The difficulty of this site is its mixture of surfaces. A greasy patch, with an aromatic ring standing out from a helix, lies beside a proline-containing loop and the backbone of a strand, and charged side chains of both signs surround it. A binder must cover the greasy part without leaving the charges and backbone groups unpaired.

The target is the large ribosomal subunit protein uL30m from the fungus Zymoseptoria tritici, a component of the mitochondrial ribosome. The structures here are computed models, and each outcome is a forecast of how binding would change, not a laboratory measurement.

Target sequence: MAYFRITLLRSAIGLPEKTSGVLRALGLRKRLTTVYQPVTPSIAGQVFAVKELVDVQEVDRALTDQEMKELRRPDPGFYVESRAKDLRKEL

The starting binder is an 83-residue helical minibinder.

Starting binder sequence: SEEDAEAIIIVLTIFIIMVKNGEAGKLPARLRRARREMEKKGLSSPEVQEALDRIERVIRTAPSPETLDRELDALLEEWMRRQ

The two are predicted to dock like this:
Amino acid sequence: MAYFRITLLRSAIGLPEKTSGVLRALGLRKRLTTVYQPVTPSIAGQVFAVKELVDVQEVDRALTDQEMKELRRPDPGFYVESRAKDLRKEL
Amino acid sequence: SEEDAEAIIIVLTIFIIMVKNGEAGKLPARLRRARREMEKKGLSSPEVQEALDRIERVIRTAPSPETLDRELDALLEEWMRRQ
């Protein structure tokens, strides 16, 4: 099953309610949050509606919750360069 | 048909994403894969073939990624209006 990996790049503040509603339906509530959604006509239309606000990638699988947590943000309190490199090699 | 339009919308969205990601050079191969996948699903009507031929012409003839993005967006909007 193919998926869209979708990351919100810009705040939805000041955007029309229609646009904010699409982001909410996709599960994108905060900047730099990443979600996986299945490749379907409905999701495709939603992604297109907000394409200037998001980074999207077609991927073969959704990441697990643990993999998602490792990608969500760098740890600002402790530098884990070797961990980030390992994750990057898997991609 | 409704199935035909849905399939074309998905293909166009994927291609728009690929152009945005700097992967326009991979579009010819991805289109060949899309044609095979749709044929296996029985999505081979004249409407589908014409849509895929239009997409192929845009990919082949667009002079820049910016033009390619604009033309693919327009095609997707056209197909979404039919729904």

In the starting model, binder helix 1 does most of the work. Its Glu6 and Ile10 lie against target Pro41, Thr13 against Ala44, Ile14 and Ile17 against Phe4, and Ile16 against Phe48. Binder Lys20 and Asn21 hydrogen-bond to the target backbone at Val54 and Val56. On helix 2, binder Arg30 forms a salt bridge with target Glu58. On helix 4, Asp73, Leu76, Glu77 and Met80 gather around target Phe48, and Asp73 also pairs with Lys51.

Each round below changes the best design so far, which at the outset is the starting binder.

### Round 1: E6Y, I16E and I17V

With these three mutations together, the binder was predicted to bind far more weakly, so the starting design was kept. Before the change, Glu6 touched target Pro41, Ile16 covered Phe48, and Ile17 sat against Phe4 and Val56. Afterwards the model no longer settled on one way of docking, so no new contacts can be trusted. A likely contributor is I16E, which swaps a greasy side chain facing an aromatic ring for a charged one, but the round cannot separate the three.

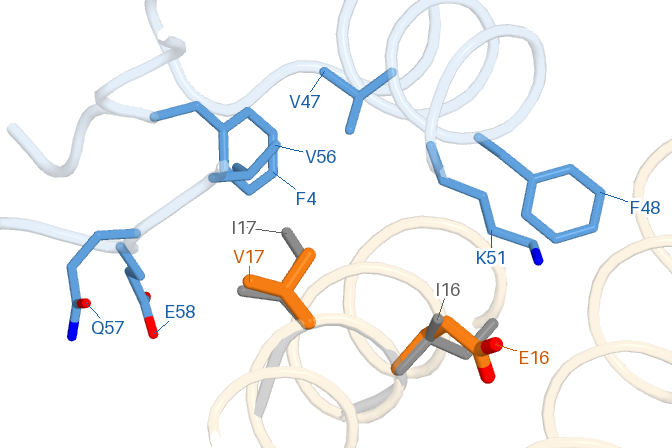
Close-up of I17V and I16E laid onto the earlier design's pose, with the old side chains in gray, the new ones in orange and target residues including Phe4, Phe48 and Val56 in blue. Here and below, any dashes link polar atoms that lie close in one sampled model; some don't hold up in repeat predictions, and the text doesn't count them.

### Round 2: I9Q

This single mutation came out far ahead in the prediction and was carried forward. Position 9 is on binder helix 1, where the isoleucine had made only slight contact with target Pro41 and Ala44. The new glutamine lies against Pro41 and its side chain hydrogen-bonds to that residue's backbone. Elsewhere, binder Glu77 lost its contact with Phe48. The gain probably reflects glutamine's polar end, which can pair with a backbone group as isoleucine cannot.

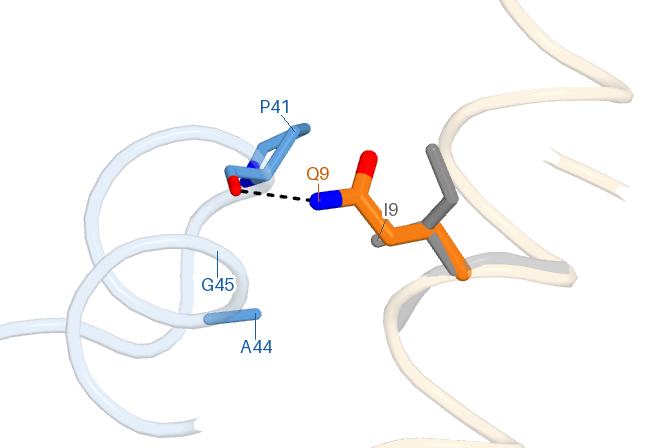
Close-up of I9Q beside target residues Pro41, Ala44 and Gly45.

### Round 3: T13N, K20Y and L76M

Predicted affinity decreased sharply with this trio, and the Gln9 design remained the best so far. Thr13 had rested on target Ala44, Lys20 had hydrogen-bonded to the backbone of Val54, and Leu76, on helix 4, had covered Phe48. None of these contacts could be read reliably in the new model, whose docking was uncertain. Asparagine is more polar than threonine and so perhaps a poorer neighbor for Ala44, though any of the three mutations could be responsible.

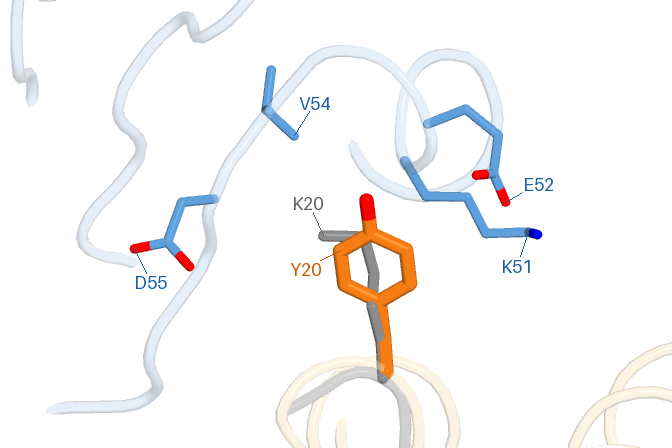
Close-up of K20Y laid onto the earlier design's pose, near target residues Lys51, Glu52, Val54 and Asp55.

### Round 4: I14R

Here the mutated binder was predicted to bind more weakly, and it was set aside. Ile14, in the middle of helix 1, had touched target Phe4 and Glu58. Arginine kept to Glu58 and formed a salt bridge with it, but contact with Phe4 was lost. Binder Arg30 also gave up its own salt bridge with Glu58, while Glu77 regained contact with Phe48. The new charge pair may have replaced an existing one rather than added to it, at the cost of a greasy contact.

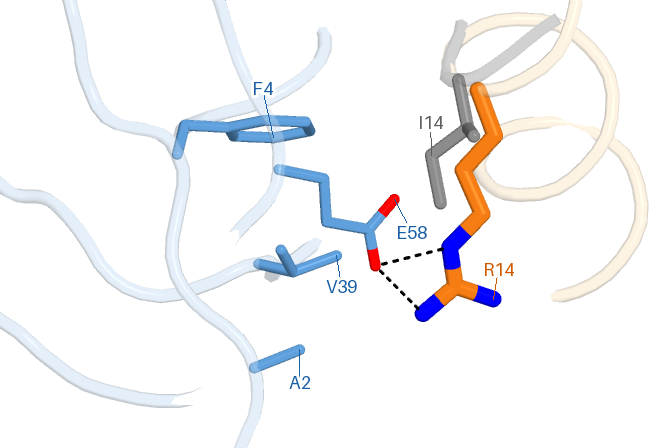
Close-up of I14R with target residues Ala2, Phe4, Val39 and Glu58.

### Round 5: K20R

This mutation underperformed in silico by a wide margin, so Lys20 stayed. The lysine, toward the end of helix 1, had hydrogen-bonded to the backbone of target Val54. With arginine, the model gave no dependable docking arrangement. Both side chains are long and positively charged, so neither the contacts nor simple charge explains so large a drop.

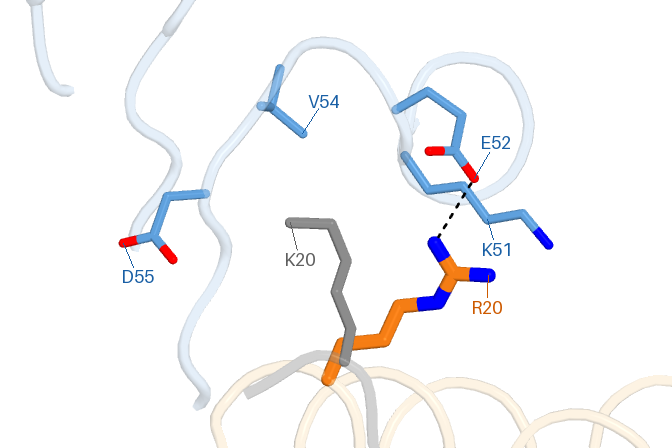
Close-up of K20R near target residues Lys51, Glu52, Val54 and Asp55.

### Round 6: I10V

Predicted affinity was essentially unchanged, and the best design so far kept its isoleucine. Ile10 had reached target Val39, Thr40 and Pro41. The shorter valine touched only Pro41, while binder Lys20 gained a salt bridge with Glu52. That gain may have offset the lost greasy contact, though the model cannot prove it.

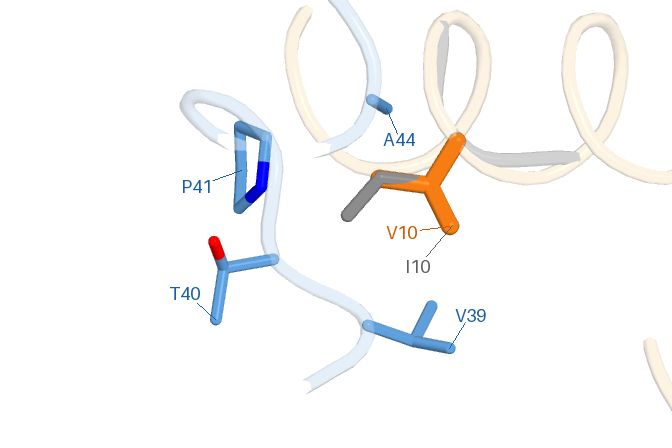
Close-up of I10V, with the old binder laid onto the new pose, beside target residues Val39, Thr40, Pro41 and Ala44.

### Round 7: Q9A, I10P and I14D

Together these mutations left the binder far behind in the prediction, and none was kept. Gln9 had both touched Pro41 and hydrogen-bonded to its backbone, Ile10 had covered the Val39 to Pro41 loop, and Ile14 had met Phe4 and Glu58. The new model offered no trustworthy placement for any of the replacements. Proline disrupts helices, so I10P may have disturbed the very helix that carries most of the interface, but its share of the loss was not isolated.

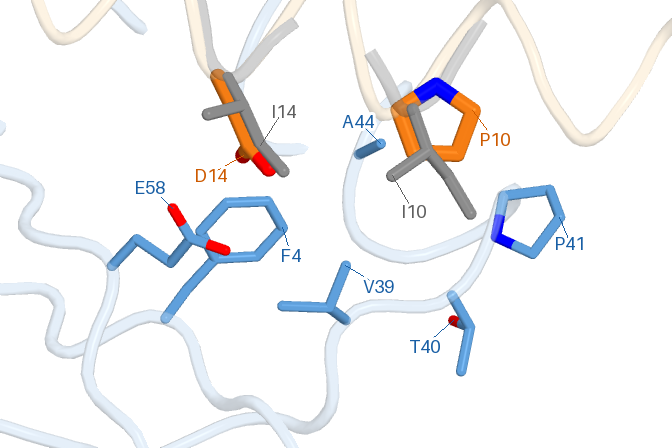
Close-up of I10P and I14D laid onto the earlier design's pose, near target residues including Phe4, Pro41 and Glu58.

### Round 8: E23I

The isoleucine variant was predicted to bind far more weakly, and Glu23 was retained. This residue sits on helix 2, at the margin of the interface, where it had only brushed target Gln57. Isoleucine made no lasting contact with the target at all. So small a loss of contact does not account for so large an effect.

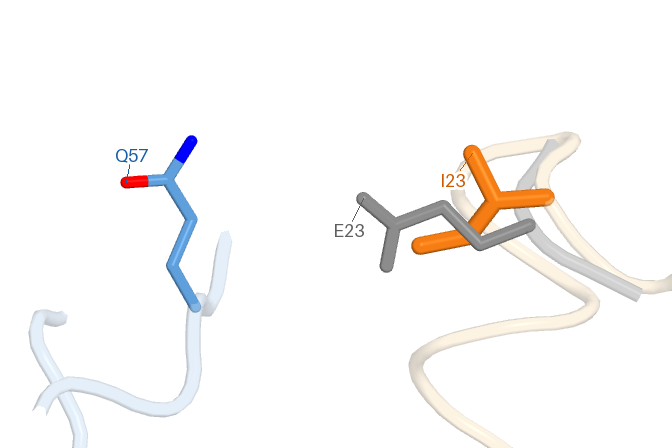
Close-up of E23I near target residue Gln57.

### Round 9: T13M, I16F and R30H

This combination fell far behind in silico, leaving the best design so far as it was. Before it, Thr13 met target Ala44, Ile16 met Phe48, and Arg30 held a salt bridge with Glu58. Afterwards the docking was too uncertain for the contacts of the new residues to be read. Methionine and phenylalanine are both bulkier than what they replaced and may have been hard to fit against the target, but the histidine could equally have mattered.

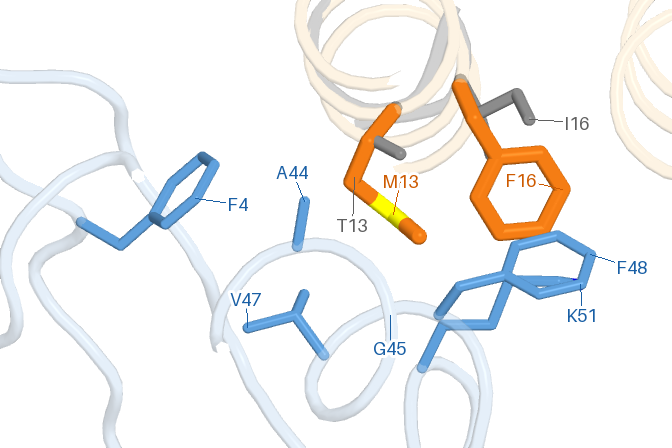
Close-up of T13M and I16F laid onto the earlier design's pose, near target residues including Phe4, Ala44 and Phe48.

### Round 10: L76Y

Predicted affinity increased with this mutation, and Tyr76 joined Gln9 in the best design so far. Position 76 is on helix 4, facing target Phe48, and both the old leucine and the new tyrosine lie against that ring. Around it, binder Lys20 came to rest on Lys51 and paired with Glu52, and Glu77 again touched Phe48. An aromatic side chain is plausibly a better partner for Phe48 than leucine, although the neighboring gains may have helped too.

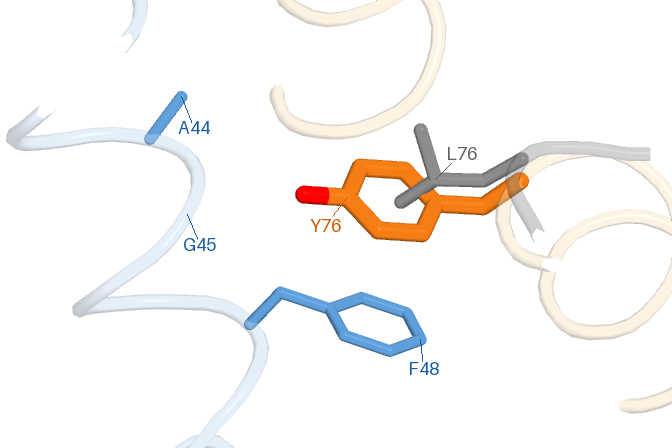
Close-up of L76Y beside target residues Ala44, Gly45 and Phe48.

### Round 11: K20R

Tried again, now alongside Tyr76, this mutation made almost no difference to predicted affinity, and lysine was kept. Lys20 had lain along target Lys51 and formed a salt bridge with Glu52, and arginine did both as well. The match is what one would expect from two positively charged side chains of similar reach. Its contrast with the earlier attempt shows that a mutation's predicted effect can depend on the rest of the binder.

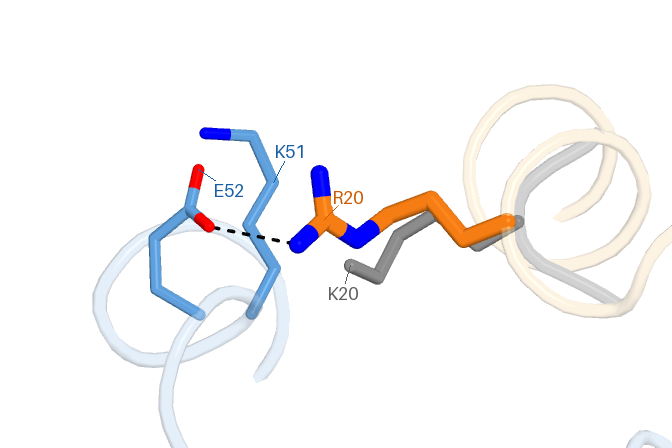
Close-up of K20R with target residues Lys51 and Glu52.

### Round 12: I10V

In the Tyr76 background, valine at position 10 was again predicted to bind about as well as isoleucine, and it was not carried forward. Contact with target Val39 and Thr40 disappeared while contact with Pro41 remained, just as before. This time no new contact appeared elsewhere to compensate. The simplest reading is that touching Pro41 matters more here than reaching the other two residues.

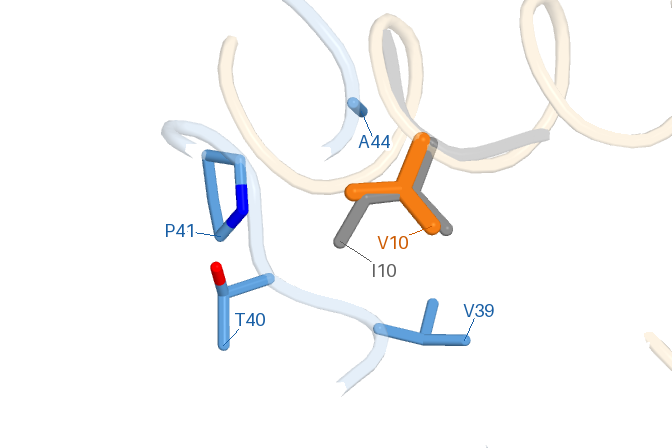
Close-up of I10V beside target residues Val39, Thr40, Pro41 and Ala44.

### Round 13: D73S

The serine variant came out behind in the prediction, so Asp73 stayed. On helix 4, the aspartate had touched target Phe48 and formed a salt bridge with Lys51. Serine kept only a hydrogen bond to Lys51. Without a negative charge it cannot form the salt bridge, which probably explains at least part of the loss.

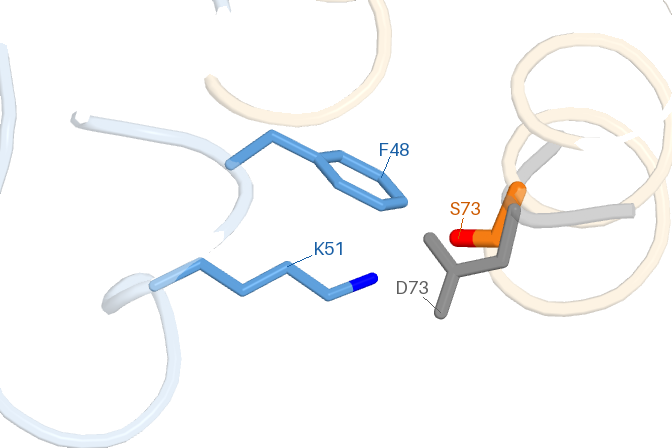
Close-up of D73S with target residues Phe48 and Lys51.

### Round 14: Y76K

Replacing the tyrosine with lysine was predicted to weaken binding greatly, and Tyr76 was kept. The aromatic ring had rested against target Phe48. With lysine, the model could not place the binder with any certainty. Lysine has a charge and no ring, which likely makes it a poor substitute beside Phe48.

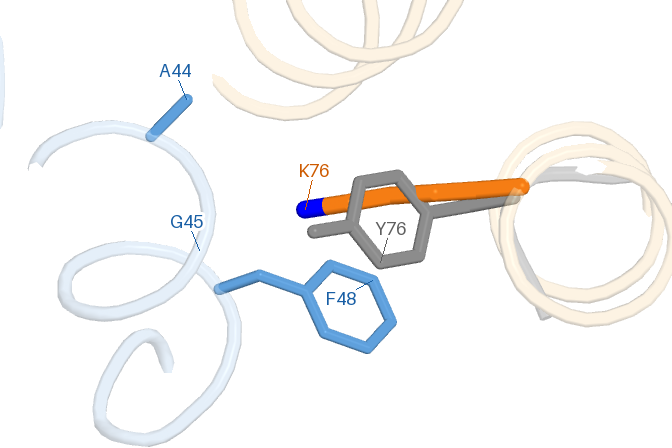
Close-up of Y76K laid onto the earlier design's pose, near target residues Ala44, Gly45 and Phe48.

### Round 15: I17Y

Computed binding stayed level with this mutation, and the best design so far did not change. Ile17, on helix 1, had touched target Phe4, Val47 and Val56. Tyrosine spread over Val47, Lys51, Val54, Asp55 and Val56 and hydrogen-bonded to the backbone of Val47. Binder Gln9, Thr13 and Asn21 also gained contacts, but Lys20 lost its salt bridge with Glu52. That loss may have offset some of the gains, and a longer contact list did not bring tighter predicted binding.

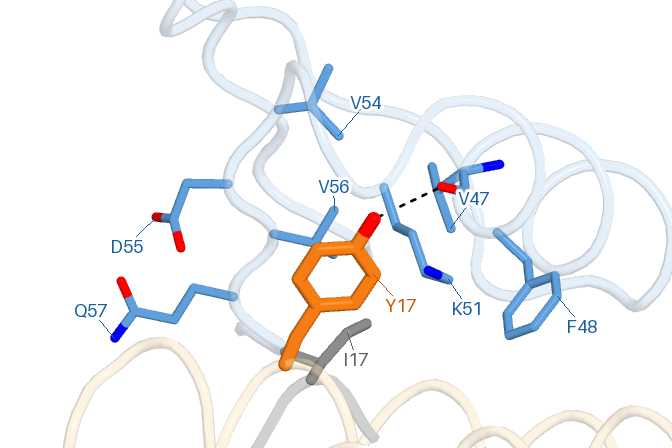
Close-up of I17Y with target residues including Val47, Lys51, Asp55 and Val56.

### Round 16: I10L

Leucine at position 10 was predicted to bind far more weakly than isoleucine, which was therefore kept. The puzzle is that both side chains touch the same target residues, Val39, Thr40 and Pro41. The contacts do not explain the drop. One possibility is shape, since isoleucine and valine branch close to the backbone and leucine branches farther out.

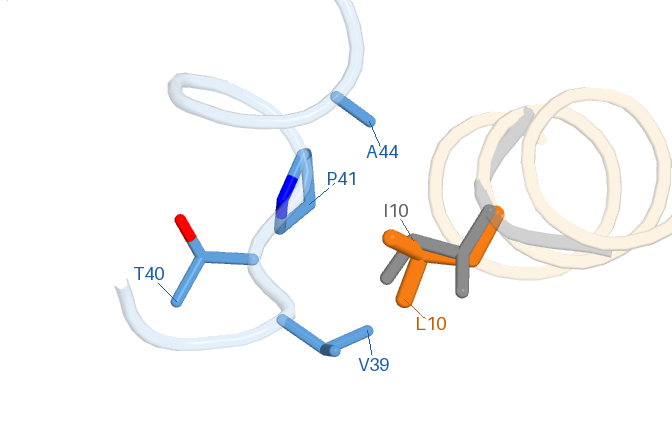
Close-up of I10L beside target residues Val39, Thr40, Pro41 and Ala44.

### Round 17: E6D, R30K and E77G

These three mutations together caused a large fall in predicted affinity, and all were dropped. Asp6 still touched target Pro41, and Lys30 still formed the salt bridge with Glu58. Gly77, however, lost the contact that Glu77 had made with Phe48, and binder Arg33 lost a salt bridge with Glu58. Glycine has no side chain to cover the ring, so E77G is a plausible contributor, not a proven one.

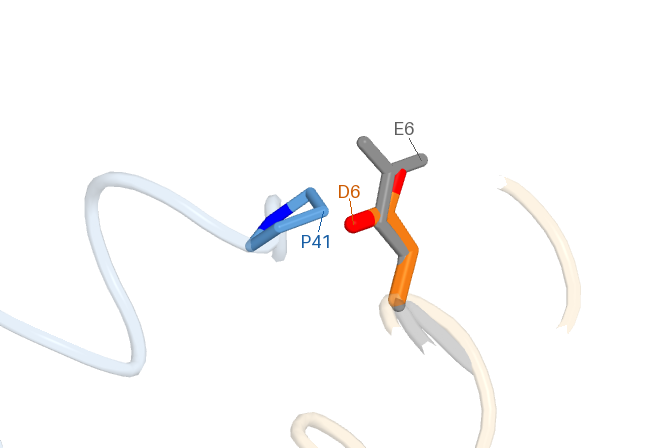
Close-up of E6D beside target residue Pro41.

### Round 18: T13V, I14R and I17V

As a set, these helix 1 mutations outperformed the best design so far in silico, and all three were carried forward. Val13 touched target Phe4 as well as Ala44, where Thr13 had met only Ala44. Arg14 gave up Phe4 but formed a salt bridge with Glu58. Val17 kept Val56 and let go of Phe4 and Val47. Binder Asn21 gained a hydrogen bond to Gln57, while Ile10 lost Val39 and Arg33 lost its salt bridge with Glu58. Greasy Val13 may have made up for the Phe4 contact lost at position 14, but the credit belongs to the set.

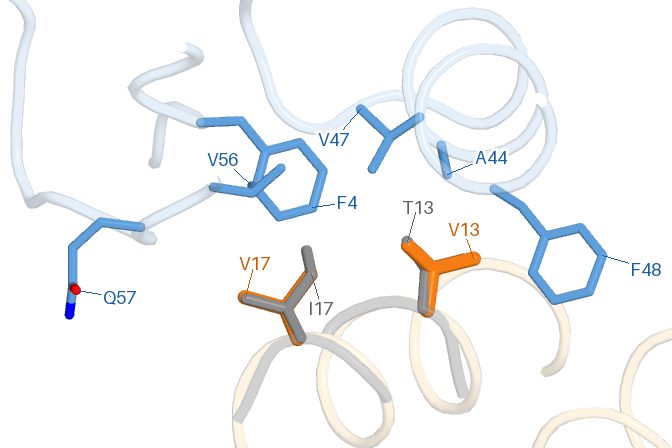
Close-up of I17V and T13V with target residues including Phe4, Ala44, Val47 and Val56.

### Round 19: E23R

With arginine at position 23, the binder was predicted to bind more weakly, and Glu23 was kept. The glutamate had made only a glancing contact with target Gln57, and arginine made no stable one. Binder Asn21 also lost its hydrogen bond to Gln57. That loss may contribute, but the direct contacts of residue 23 say little about why.

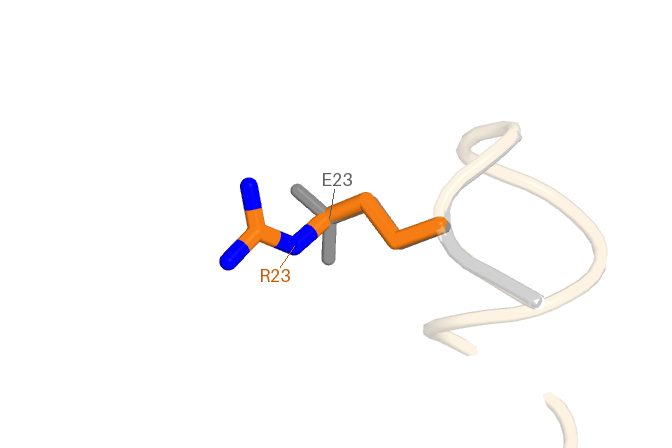
Close-up of E23R, with the old binder laid onto the new pose and no target residue close enough to be drawn.

### The resulting design

The overall best is the design from round 18, which combines I9Q, T13V, I14R, I17V and L76Y. It is predicted to bind far more tightly than the starting binder, through a confidently modelled interface.

Final binder sequence: SEEDAEAIQIVLVRFIVMVKNGEAGKLPARLRRARREMEKKGLSSPEVQEALDRIERVIRTAPSPETLDRELDALYEEWMRRQ

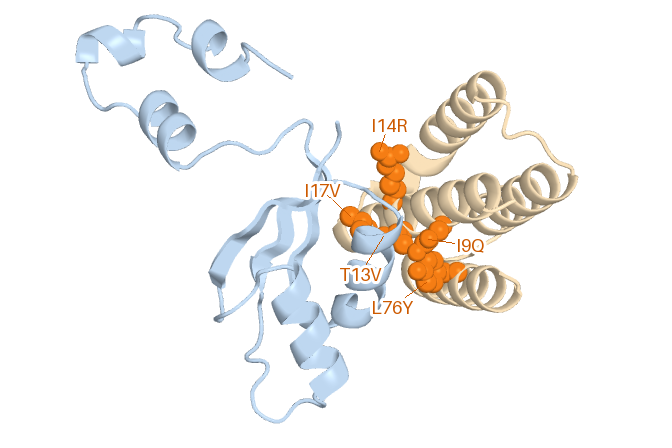
The whole final complex, with the target in pale blue, the binder in pale orange and the side chains that differ from the start as orange spheres.

### What this target wants from a binder

The predictions favor a helix that runs past target Pro41, Ala44 and Phe4 with small or medium greasy side chains, broken by polar groups where the target offers partners. Position 9 favors glutamine, which can both touch Pro41 and hydrogen-bond to its backbone. Position 10 accepts isoleucine or valine but not leucine, and proline there was part of a failed set. At position 13, valine belonged to a successful set, while asparagine and methionine appeared only in failed ones.

Phe48 is the greasy anchor. Tyrosine at position 76 is favored over leucine, and lysine there should be avoided. Ile16 also covers Phe48, and both sets that replaced it, with glutamate or phenylalanine, did badly. Glu77 is best left alone too, though its removal was tested only in company.

Charges need matching. Asp73 should stay acidic to pair with target Lys51. A positive residue suits position 20, near Glu52, but arginine equalled lysine only once Tyr76 was present. Target Glu58 calls for a positive partner, and Arg30 supplies one. Arg14 can supply another, yet it was unfavorable alone and favorable only together with Val13 and Val17, so it should be judged with its neighbors. Position 17 is more forgiving: tyrosine was neutral, and valine appeared in both a failed set and a successful one.

Finally, Glu23 deserves caution. Both replacements were predicted to weaken binding, although the residue hardly meets the target. Contacts are a useful guide to this site, but they do not account for everything the predictions favor.